# Designing a nanobody against an HNH endonuclease

The surface this nanobody covers on its target, an HNH endonuclease from Alphaproteobacteria, centres on a short helix, the strand and loop that follow it, and a second helix nearby. It mixes hydrophobic side chains, charged ones and exposed backbone.

Target sequence: MEYTTEVLDRAAGDLMTASLGNYVTVTEYGATKGVGPRQTRAILSHLGLLHEELEASKSGRSRVARRRITLDAVKAGLGKRLYPGKPGSYPFDVLSPEGQAWVDQRWDEAAKSIKAKIVANPMSMQAKADLDRFKASRGSEVSTQMEVCFLCDHFPDLPQVDICRITGASPRMVSLYVNTRADQIRAWKAWRAKPLPMTNASAFGQTSSTP

Starting nanobody: EVQLVESGGGLVQPGGSLRLSCAASGFSFYSGDSIHWVRRAPGKGEELVARINPNFGVTYYADSVKGRFTISADISKNTAYLQMNSLRVEDTAVYYCAREEVLEEGGYFYYYFDHWGQGTLVTVSS

Structure prediction before any mutation:
Amino acid sequence: MEYTTEVLDRAAGDLMTASLGNYVTVTEYGATKGVGPRQTRAILSHLGLLHEELEASKSGRSRVARRRITLDAVKAGLGKRLYPGKPGSYPFDVLSPEGQAWVDQRWDEAAKSIKAKIVANPMSMQAKADLDRFKASRGSEVSTQMEVCFLCDHFPDLPQVDICRITGASPRMVSLYVNTRADQIRAWKAWRAKPLPMTNASAFGQTSSTP
Amino acid sequence: EVQLVESGGGLVQPGGSLRLSCAASGFSFYSGDSIHWVRRAPGKGEELVARINPNFGVTYYADSVKGRFTISADISKNTAYLQMNSLRVEDTAVYYCAREEVLEEGGYFYYYFDHWGQGTLVTVSS
Repeated sequence: MEYTTEVLDRAAGDLMTASLGNYVTVTEYGATKGVGPRQTRAILSHLGLLHEELEASKSGRSRVARRRITLDAVKAGLGKRLYPGKPGSYPFDVLSPEGQAWVDQRWDEAAKSIKAKIVANPMSMQAKADLDRFKASRGSEVSTQMEVCFLCDHFPDLPQVDICRITGASPRMVSLYVNTRADQIRAWKAWRAKPLPMTNASAFGQTSSTP
Repeated sequence: EVQLVESGGGLVQPGGSLRLSCAASGFSFYSGDSIHWVRRAPGKGEELVARINPNFGVTYYADSVKGRFTISADISKNTAYLQMNSLRVEDTAVYYCAREEVLEEGGYFYYYFDHWGQGTLVTVSS
């Protein structure tokens, strides 16, 4: 997609509009490789173009980790962050033609490096195979959280770094989902250990015994 | 103090070659900043000719100079070069070396060309 920007005309002292050329989003770039957005961001992060940034959630009440273009990549001319300014839109990152060419030269080796680390570990290889079978057996898309939960449940000794490689999810998101799952299991075990409640006599509003 | 000093300009015939130099001081090429060559022909505006980022090894060339010009950098000498081959009359211009500064604030990137050299004149004529 063609994007425009403003540049300073130093001789005239004015701003002028210039085309950025054929910039593409991370998702559009990944599509040219047949790879989804999550795995594309994992590969670009491996190459140093993206890093995790903590951002306020939509509500402003929490922080979320997003993979965003680095200052170094922007300084190098590999891409830009664009700010649409319209209600309901978010800043997004794009790769320049030079950034696309730079990644093209390094894409296969980066993707192969990630895959090789999975294959070199028999547990990780089995975990990837089992997760793929699980996803293929579903009638709908499997969320990242479901993927992480599946791996935690069936491969409890699998290191989080391998969960990142298998799912393509960022280290922060994997940590979040692993900890959430652990908390769920603890709550379930605590619930199961509770004594049975007294009778439901209070359920009919007679609860004079509570004062 | 950031300084950029261009040299290597002169008079050359069409089809000839020149090599321009941009000696930088007050910052290191390891800073991650990109160095640009920009030219201004008499009575015309500025044209971005070439760009290099030494850290990533990324270059850019305007279509008008692709295949004829080569930008390079020697990080140890803190110097960028523009090798200009197969020169044409329309390449006649004052050539400037400039540093693009990119600052990040509040999740926004801001782009500045605040540091320019004084320029070196290239005249291509028979």

All structures and binding outcomes here are computed predictions, and none comes from an assay. Residues are numbered sequentially along each chain, without an antibody scheme. Each design is made from the best so far, called the parent, and compared with it.

## 1. Y108E and F109L

In the binder's CDR3 loop, Y108 rests against target Y83. Binder F109 touches target L71, V74 and R81, and its backbone hydrogen-bonds to Y83. Is the Y108E, F109L variant expected to outperform the parent?

Prediction: No, it underperforms badly. No reliable pose emerges. Losing either ring or adding a negative charge could be responsible.

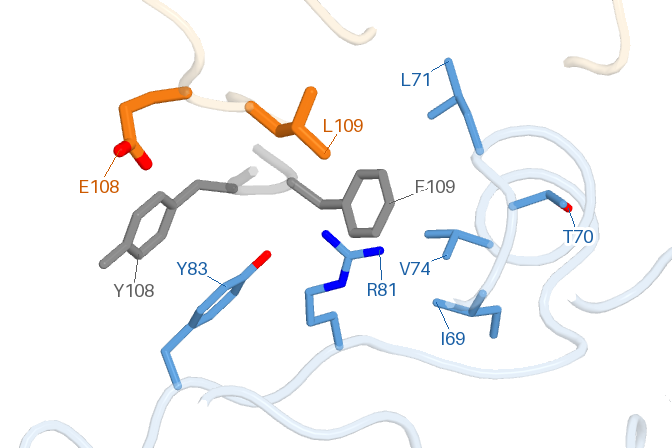
Y108E and F109L on the parent's pose, with old side chains gray, new ones orange and target residues, including L71, V74, R81 and Y83, blue. Here and below, any dashes link polar atoms that lie close in one sampled model; the text counts only contacts that most of the models share.

## 2. F109Y and D114N

Say we engineer in F109Y, at the ring touching target L71, V74 and R81, along with D114N, at a CDR3 position without steady contact. Gain, loss, or no real change?

Prediction: Gain, and this becomes the parent. Binder Y109 keeps the old contacts and adds hydrogen bonds to target R81 and the backbone of I69 and L71. The pose shifts, with binder R51 bonding to the target's A76 backbone and binder Y111 to target K80. Binder N114 finds no lasting partner. The new hydroxyl is a tempting explanation, but either swap may contribute.

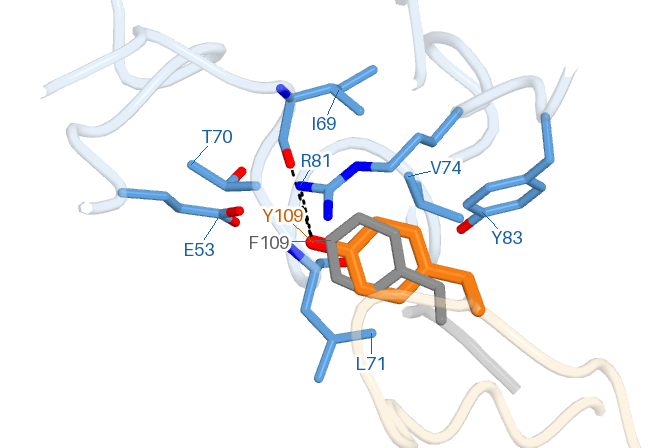
F109Y among target I69, L71, V74, R81 and Y83.

## 3. Y108R

Binder Y108 lies against target Y83. Would ordering Y108R give us a better predicted binder?

Prediction: Yes, a better one, and we carry it forward. Arginine still leans on Y83. Binder E46 now touches target R10, while binder G107 loses its backbone bond to Y83. A flat, positive guanidinium group can sit favorably against an aromatic ring, which may explain the gain.

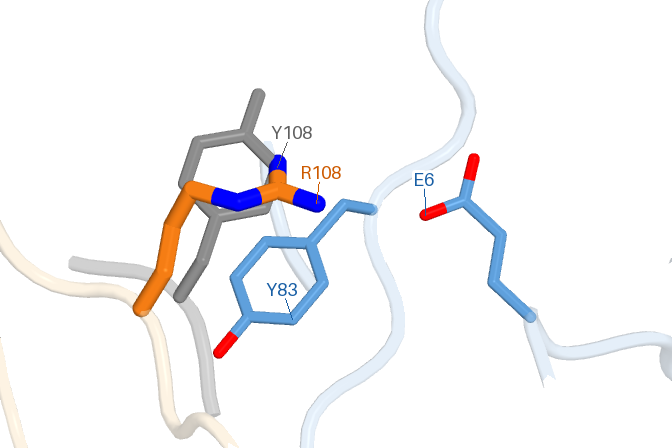
Y108R with target E6 and Y83.

## 4. E100F

Binder E100, in CDR3, only grazes target K75. How should we rate E100F: helps, hurts, or neutral?

Prediction: Hurts, severely. The ring does settle against K75, but the pose shifts, and hydrogen bonds from binder N53 to the K75 backbone and from binder Y111 to target K80 disappear. An acid probably suits this lysine-bearing surface better than a hydrophobic group.

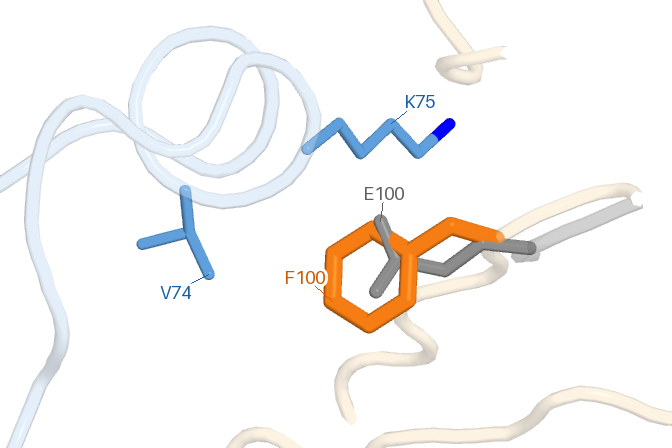
E100F beside target V74 and K75.

## 5. Y109R

Binder Y109 nestles among target T70, L71, V74 and R81, with hydrogen bonds to I69, L71, R81 and Y83. Should Y109R outperform the parent in modelled binding?

Prediction: No, it falls far short. The binder cannot be placed with confidence. Arginine likely fills the ring's space poorly, and it would bring positive charge close to target R81.

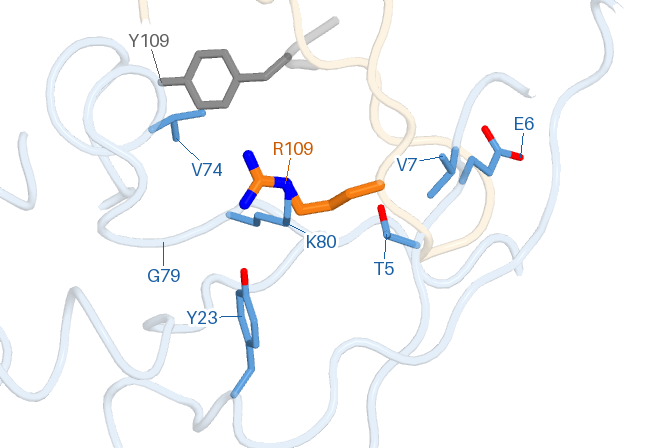
Y109R on the parent's pose, with target residues including Y23, V74 and K80.

## 6. Y109T

Suppose Y109T replaces that same ring, lodged against target L71, V74 and R81, with a small side chain bearing a hydroxyl. Gain, loss, or no real change?

Prediction: A large loss. There is no dependable pose to inspect. Threonine is presumably too short to reproduce tyrosine's packing or deliver its hydroxyl to the same place.

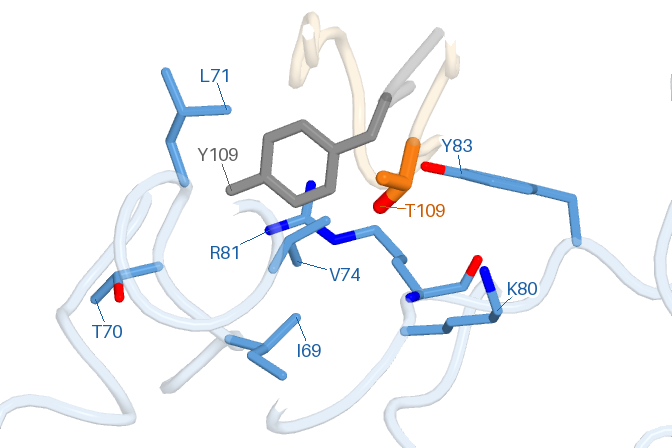
Y109T on the parent's pose, near target I69, L71, V74, R81 and Y83.

## 7. F56M and R108N

Binder F56, in CDR2, covers target A76, L78 and W102, while binder R108 touches target Y83. Would F56M with R108N give us a better predicted binder?

Prediction: No, a much worse one. Methionine retains only A76, and asparagine holds no steady contact. The shifted pose gains salt bridges elsewhere but loses the one from binder D33 to target K75. Reduced packing at either swapped position could explain the drop.

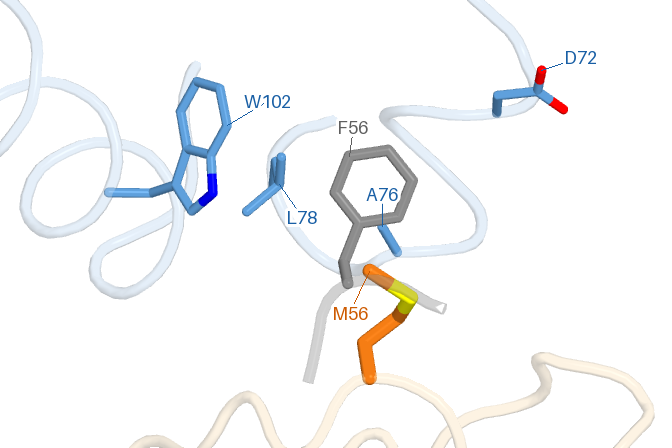
F56M with target D72, A76, L78 and W102.

## 8. G32L and F56Y

Binder G32, in CDR1, just brushes target K75, and binder F56 meets target A76, L78 and W102. Does G32L with F56Y help, hurt, or come out neutral?

Prediction: Neutral, so the parent stays. Leucine has no steady partner, and tyrosine touches only A76. As the pose shifts, binder L48 reaches target L20, and binder R51 bonds to target Y23 and the L20 backbone. These gains may offset the lost contacts.

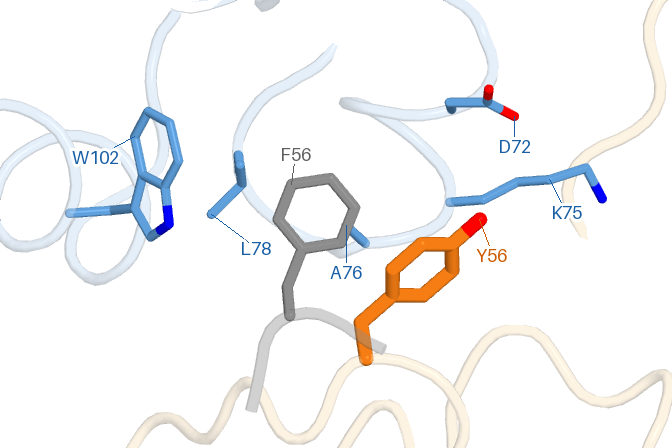
F56Y near target K75, A76, L78 and W102.

## 9. D33S

Binder D33, in CDR1, forms a salt bridge with target K75. Is D33S expected to outperform the parent?

Prediction: Yes, it outperforms and becomes the parent. Serine makes no lasting contact, and binder S31 and S34 also lose their bonds to K75. The binder resettles, with its framework R40 pairing with target D9 and its L48 and R51 engaging target L20. Giving up the salt bridge apparently allows a better overall fit.

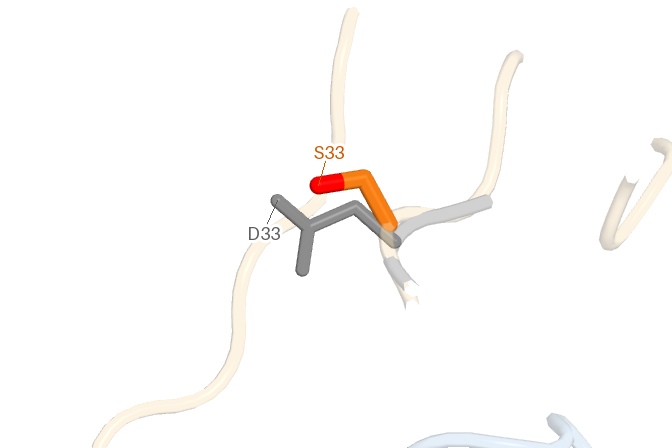
D33S, with the old binder laid onto the new pose and no target residue close enough to draw.

## 10. E100L

In this parent, binder E100 forms a salt bridge with target K80. Say we introduce E100L. Gain, loss, or no real change?

Prediction: A heavy loss. Leucine scarcely reaches K80. Binder R51 loses its bond to target Y23, and binder V102 leaves target K75. Both hydrophobic replacements at this position fare badly, suggesting that the carboxylate matters.

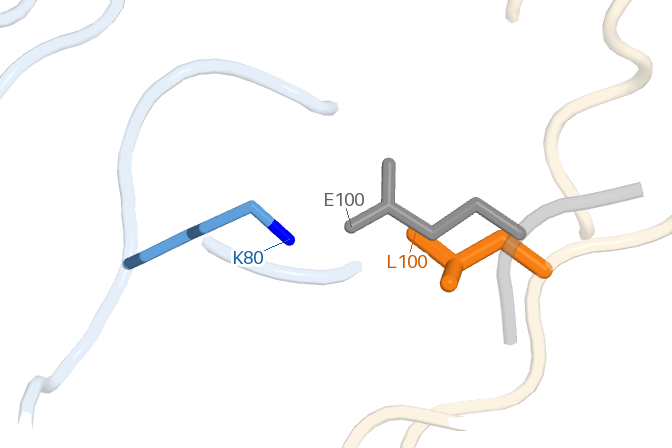
E100L beside target K80.

## 11. N114D

Binder N114 has no steady contact with the target. Would restoring the original residue through N114D give us a better predicted binder?

Prediction: No, a worse one. Aspartate has no partner either, yet the pose shifts, separating binder L48 from target L20 and binder R51 from target Y23 and E98. This reversal isolates a benefit from asparagine, at least in this parent. Direct contacts do not explain it, though an effect on charge or loop shape might.

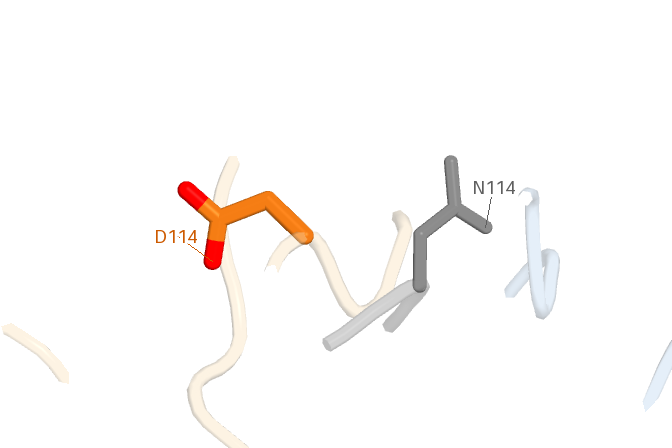
N114D, with no target residue close enough to draw.

## 12. R108N and Y109F

Binder R108 leans on target Y83, while binder Y109 both packs and hydrogen-bonds around target L71 and R81. How does R108N with Y109F rate: helpful, harmful, or neutral?

Prediction: Neutral, and we keep the parent. Asparagine touches Y83 here. Phenylalanine preserves the packing and the backbone bond to Y83 but loses the bonds to target I69, L71 and R81. The ring therefore seems more important than its hydroxyl, although the paired swaps could mask each other.

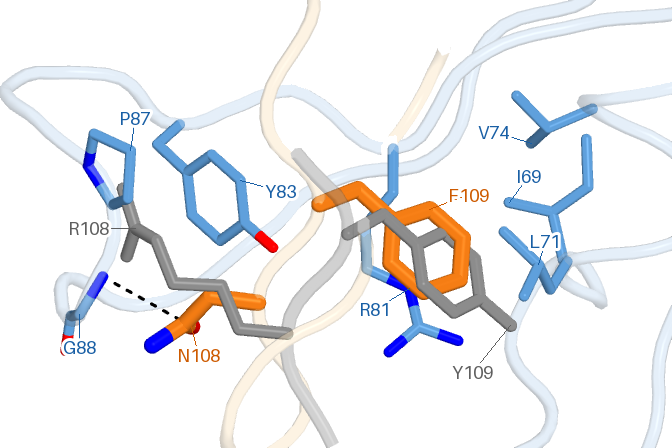
R108N and Y109F with target L71, V74, R81, Y83 and P87.

## 13. E101N

Binder E101, in CDR3, makes no lasting contact with the target. Should E101N outperform the parent in modelled binding?

Prediction: No, it underperforms. Asparagine is equally unengaged, but binder F56 loses target W102, and binder F113 loses target T5 and L20. The effect looks indirect, perhaps through the shape of CDR3. Removing an acid is evidently no general recipe.

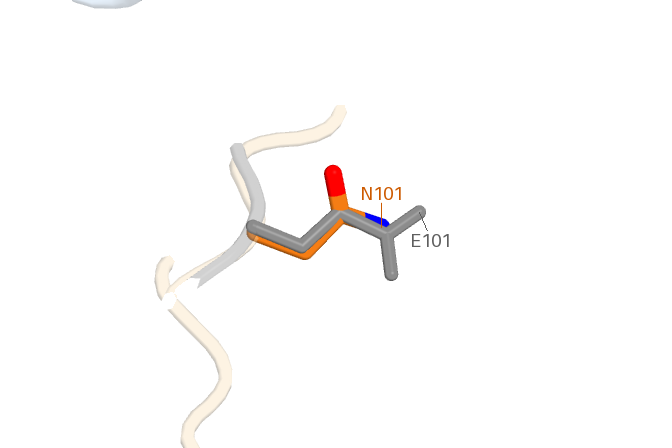
E101N, with no target residue near enough to show.

## 14. Y109T

Binder Y109 still sits against target T70, L71, V74 and R81. Say we make Y109T in the present parent, which carries D33S. Gain, loss, or no real change?

Prediction: A large loss again. Threonine touches and hydrogen-bonds to target Y83 alone, and the shifted pose costs binder R51 its bonds to target L20 and Y23. A short side chain apparently cannot span the helix and strand as the ring does.

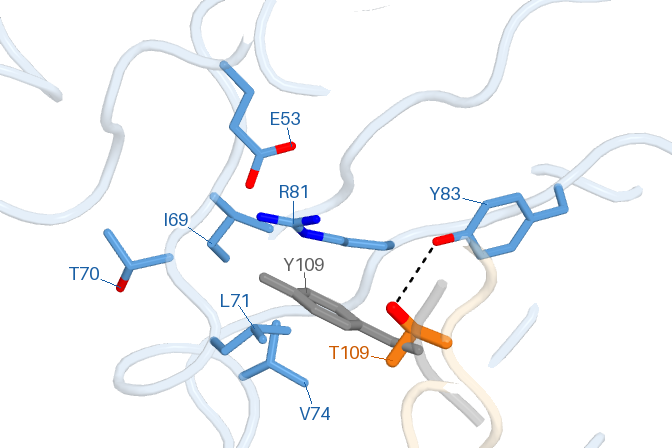
Y109T among target I69, L71, V74, R81 and Y83.

## 15. R108E and Y109L

Binder R108 contacts target Y83, and binder Y109 lies between target L71, V74 and R81. Would ordering R108E with Y109L give us a better predicted binder?

Prediction: No, a far worse one. The binder adopts a different pose, in which glutamate pairs with target R10. Leucine touches L71 and R81 but lacks the V74 contact and the hydrogen bonds. As in design 1, the missing ring is a likely cause, but the acid may share the blame.

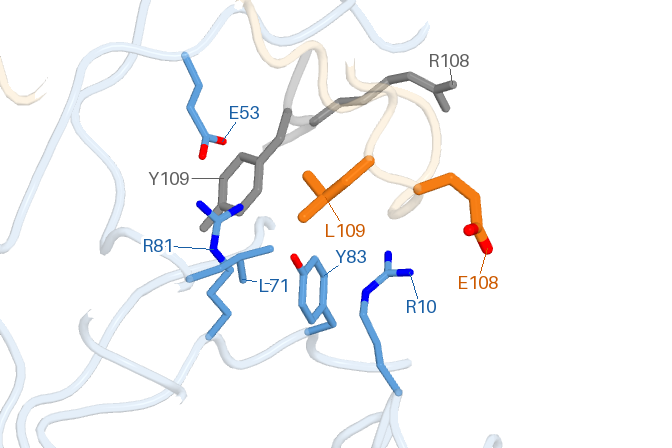
R108E and Y109L, with the old binder laid onto the new pose, near target R10, L71, R81 and Y83.

## 16. Y111F

Binder Y111, in CDR3, presses against target V74 and K80 and hydrogen-bonds to the R81 backbone. Rate Y111F: helps, hurts, or neutral?

Prediction: Hurts, greatly. Phenylalanine keeps only V74. The pose shifts, and binder R40, L48 and R51 lose their contacts with target D9 and L20. Only a hydroxyl is removed, so its hydrogen bond probably helps orient the whole binder.

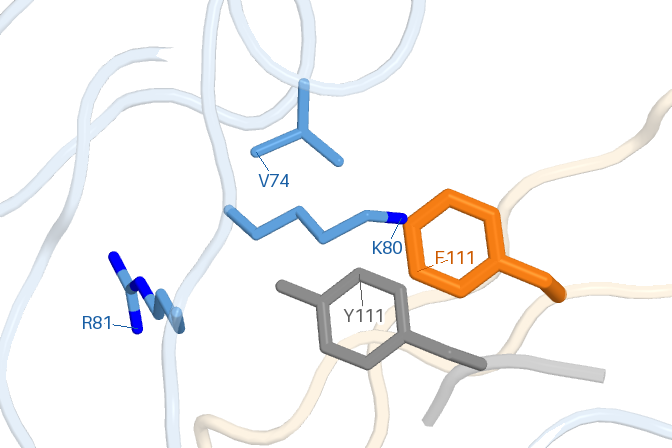
Y111F with target V74, K80 and R81.

## 17. R108Y

Binder R108 rests on target Y83. Is R108Y, a return to the starting residue, expected to outperform the parent?

Prediction: No, it underperforms. Tyrosine touches more of the target, reaching P87 and G88 as well as Y83, so contact alone does not explain the result. Together with design 3, this hints that arginine's charge or flexibility is worth more than the extra packing.

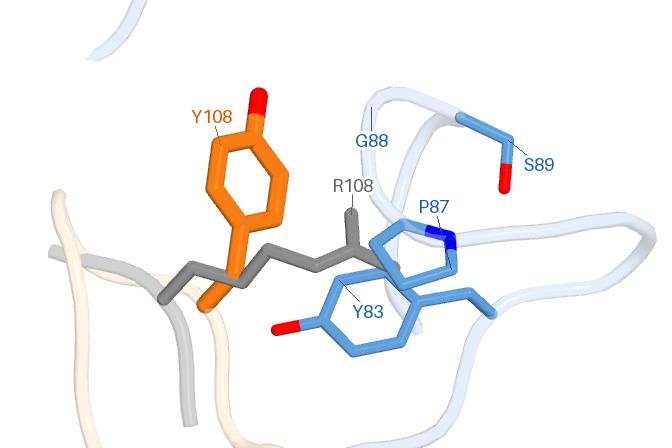
R108Y beside target Y83, P87, G88 and S89.

## 18. G107D

Binder G107 hydrogen-bonds through its backbone to target R81. Suppose we build in G107D. Gain, loss, or no real change?

Prediction: Loss. Aspartate merely skims target R81 and Y83, and the backbone bond is gone, as is the salt bridge from binder R40 to target D9. Glycine may permit a loop shape that aspartate resists.

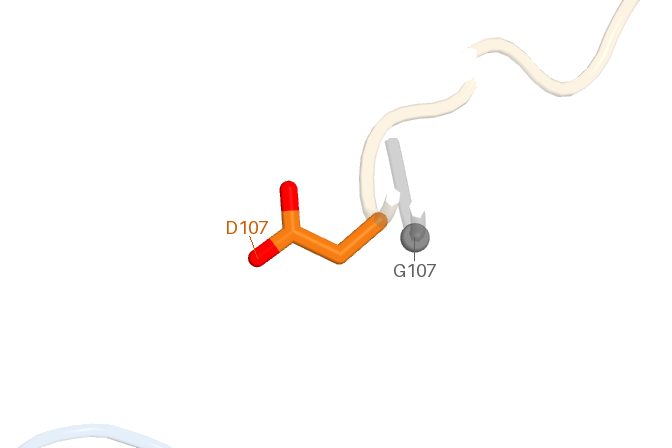
G107D, with no target residue close enough to draw.

## What this target wants from a binder

The best overall is design 9, which carries D33S, Y108R, F109Y and D114N. It is predicted to bind far better than the start, with moderate confidence in its modelled interface.

Final sequence: EVQLVESGGGLVQPGGSLRLSCAASGFSFYSGSSIHWVRRAPGKGEELVARINPNFGVTYYADSVKGRFTISADISKNTAYLQMNSLRVEDTAVYYCAREEVLEEGGRYYYYFNHWGQGTLVTVSS

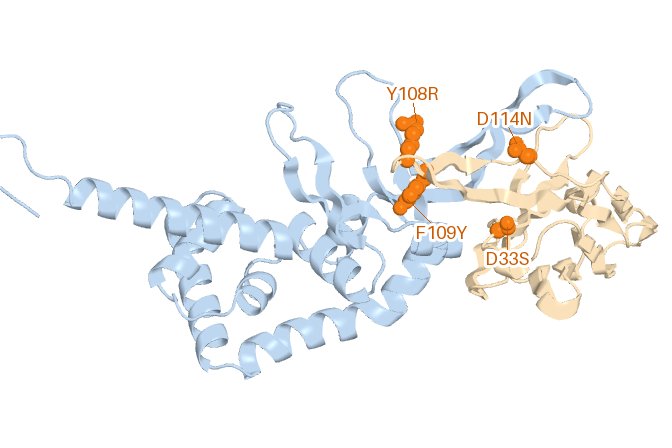
The whole final complex, with the target pale blue, the binder pale orange and side chains that differ from the start as orange spheres.

The predictions favor a binder anchored by CDR3. Position 109 needs an aromatic ring against target L71, V74 and R81, with tyrosine retained and phenylalanine apparently tolerated. Position 111 needs tyrosine, bonded to the target's R81 backbone, and position 100 needs glutamate facing target K80. Glycine is favored over aspartate at binder 107, and arginine over tyrosine at 108, beside target Y83.

Around this core, binder F56 covers target A76, L78 and W102, binder R51 links target L20, Y23 and E98, and framework R40 and L48 reach target D9 and L20. The predictions also favor binder S33, E101 and N114, although none holds a steady contact.

They argue against small, aliphatic or positive replacements at binder 109, hydrophobic residues at 100, removing the hydroxyl at 111, and aspartate at 33, 107 or 114.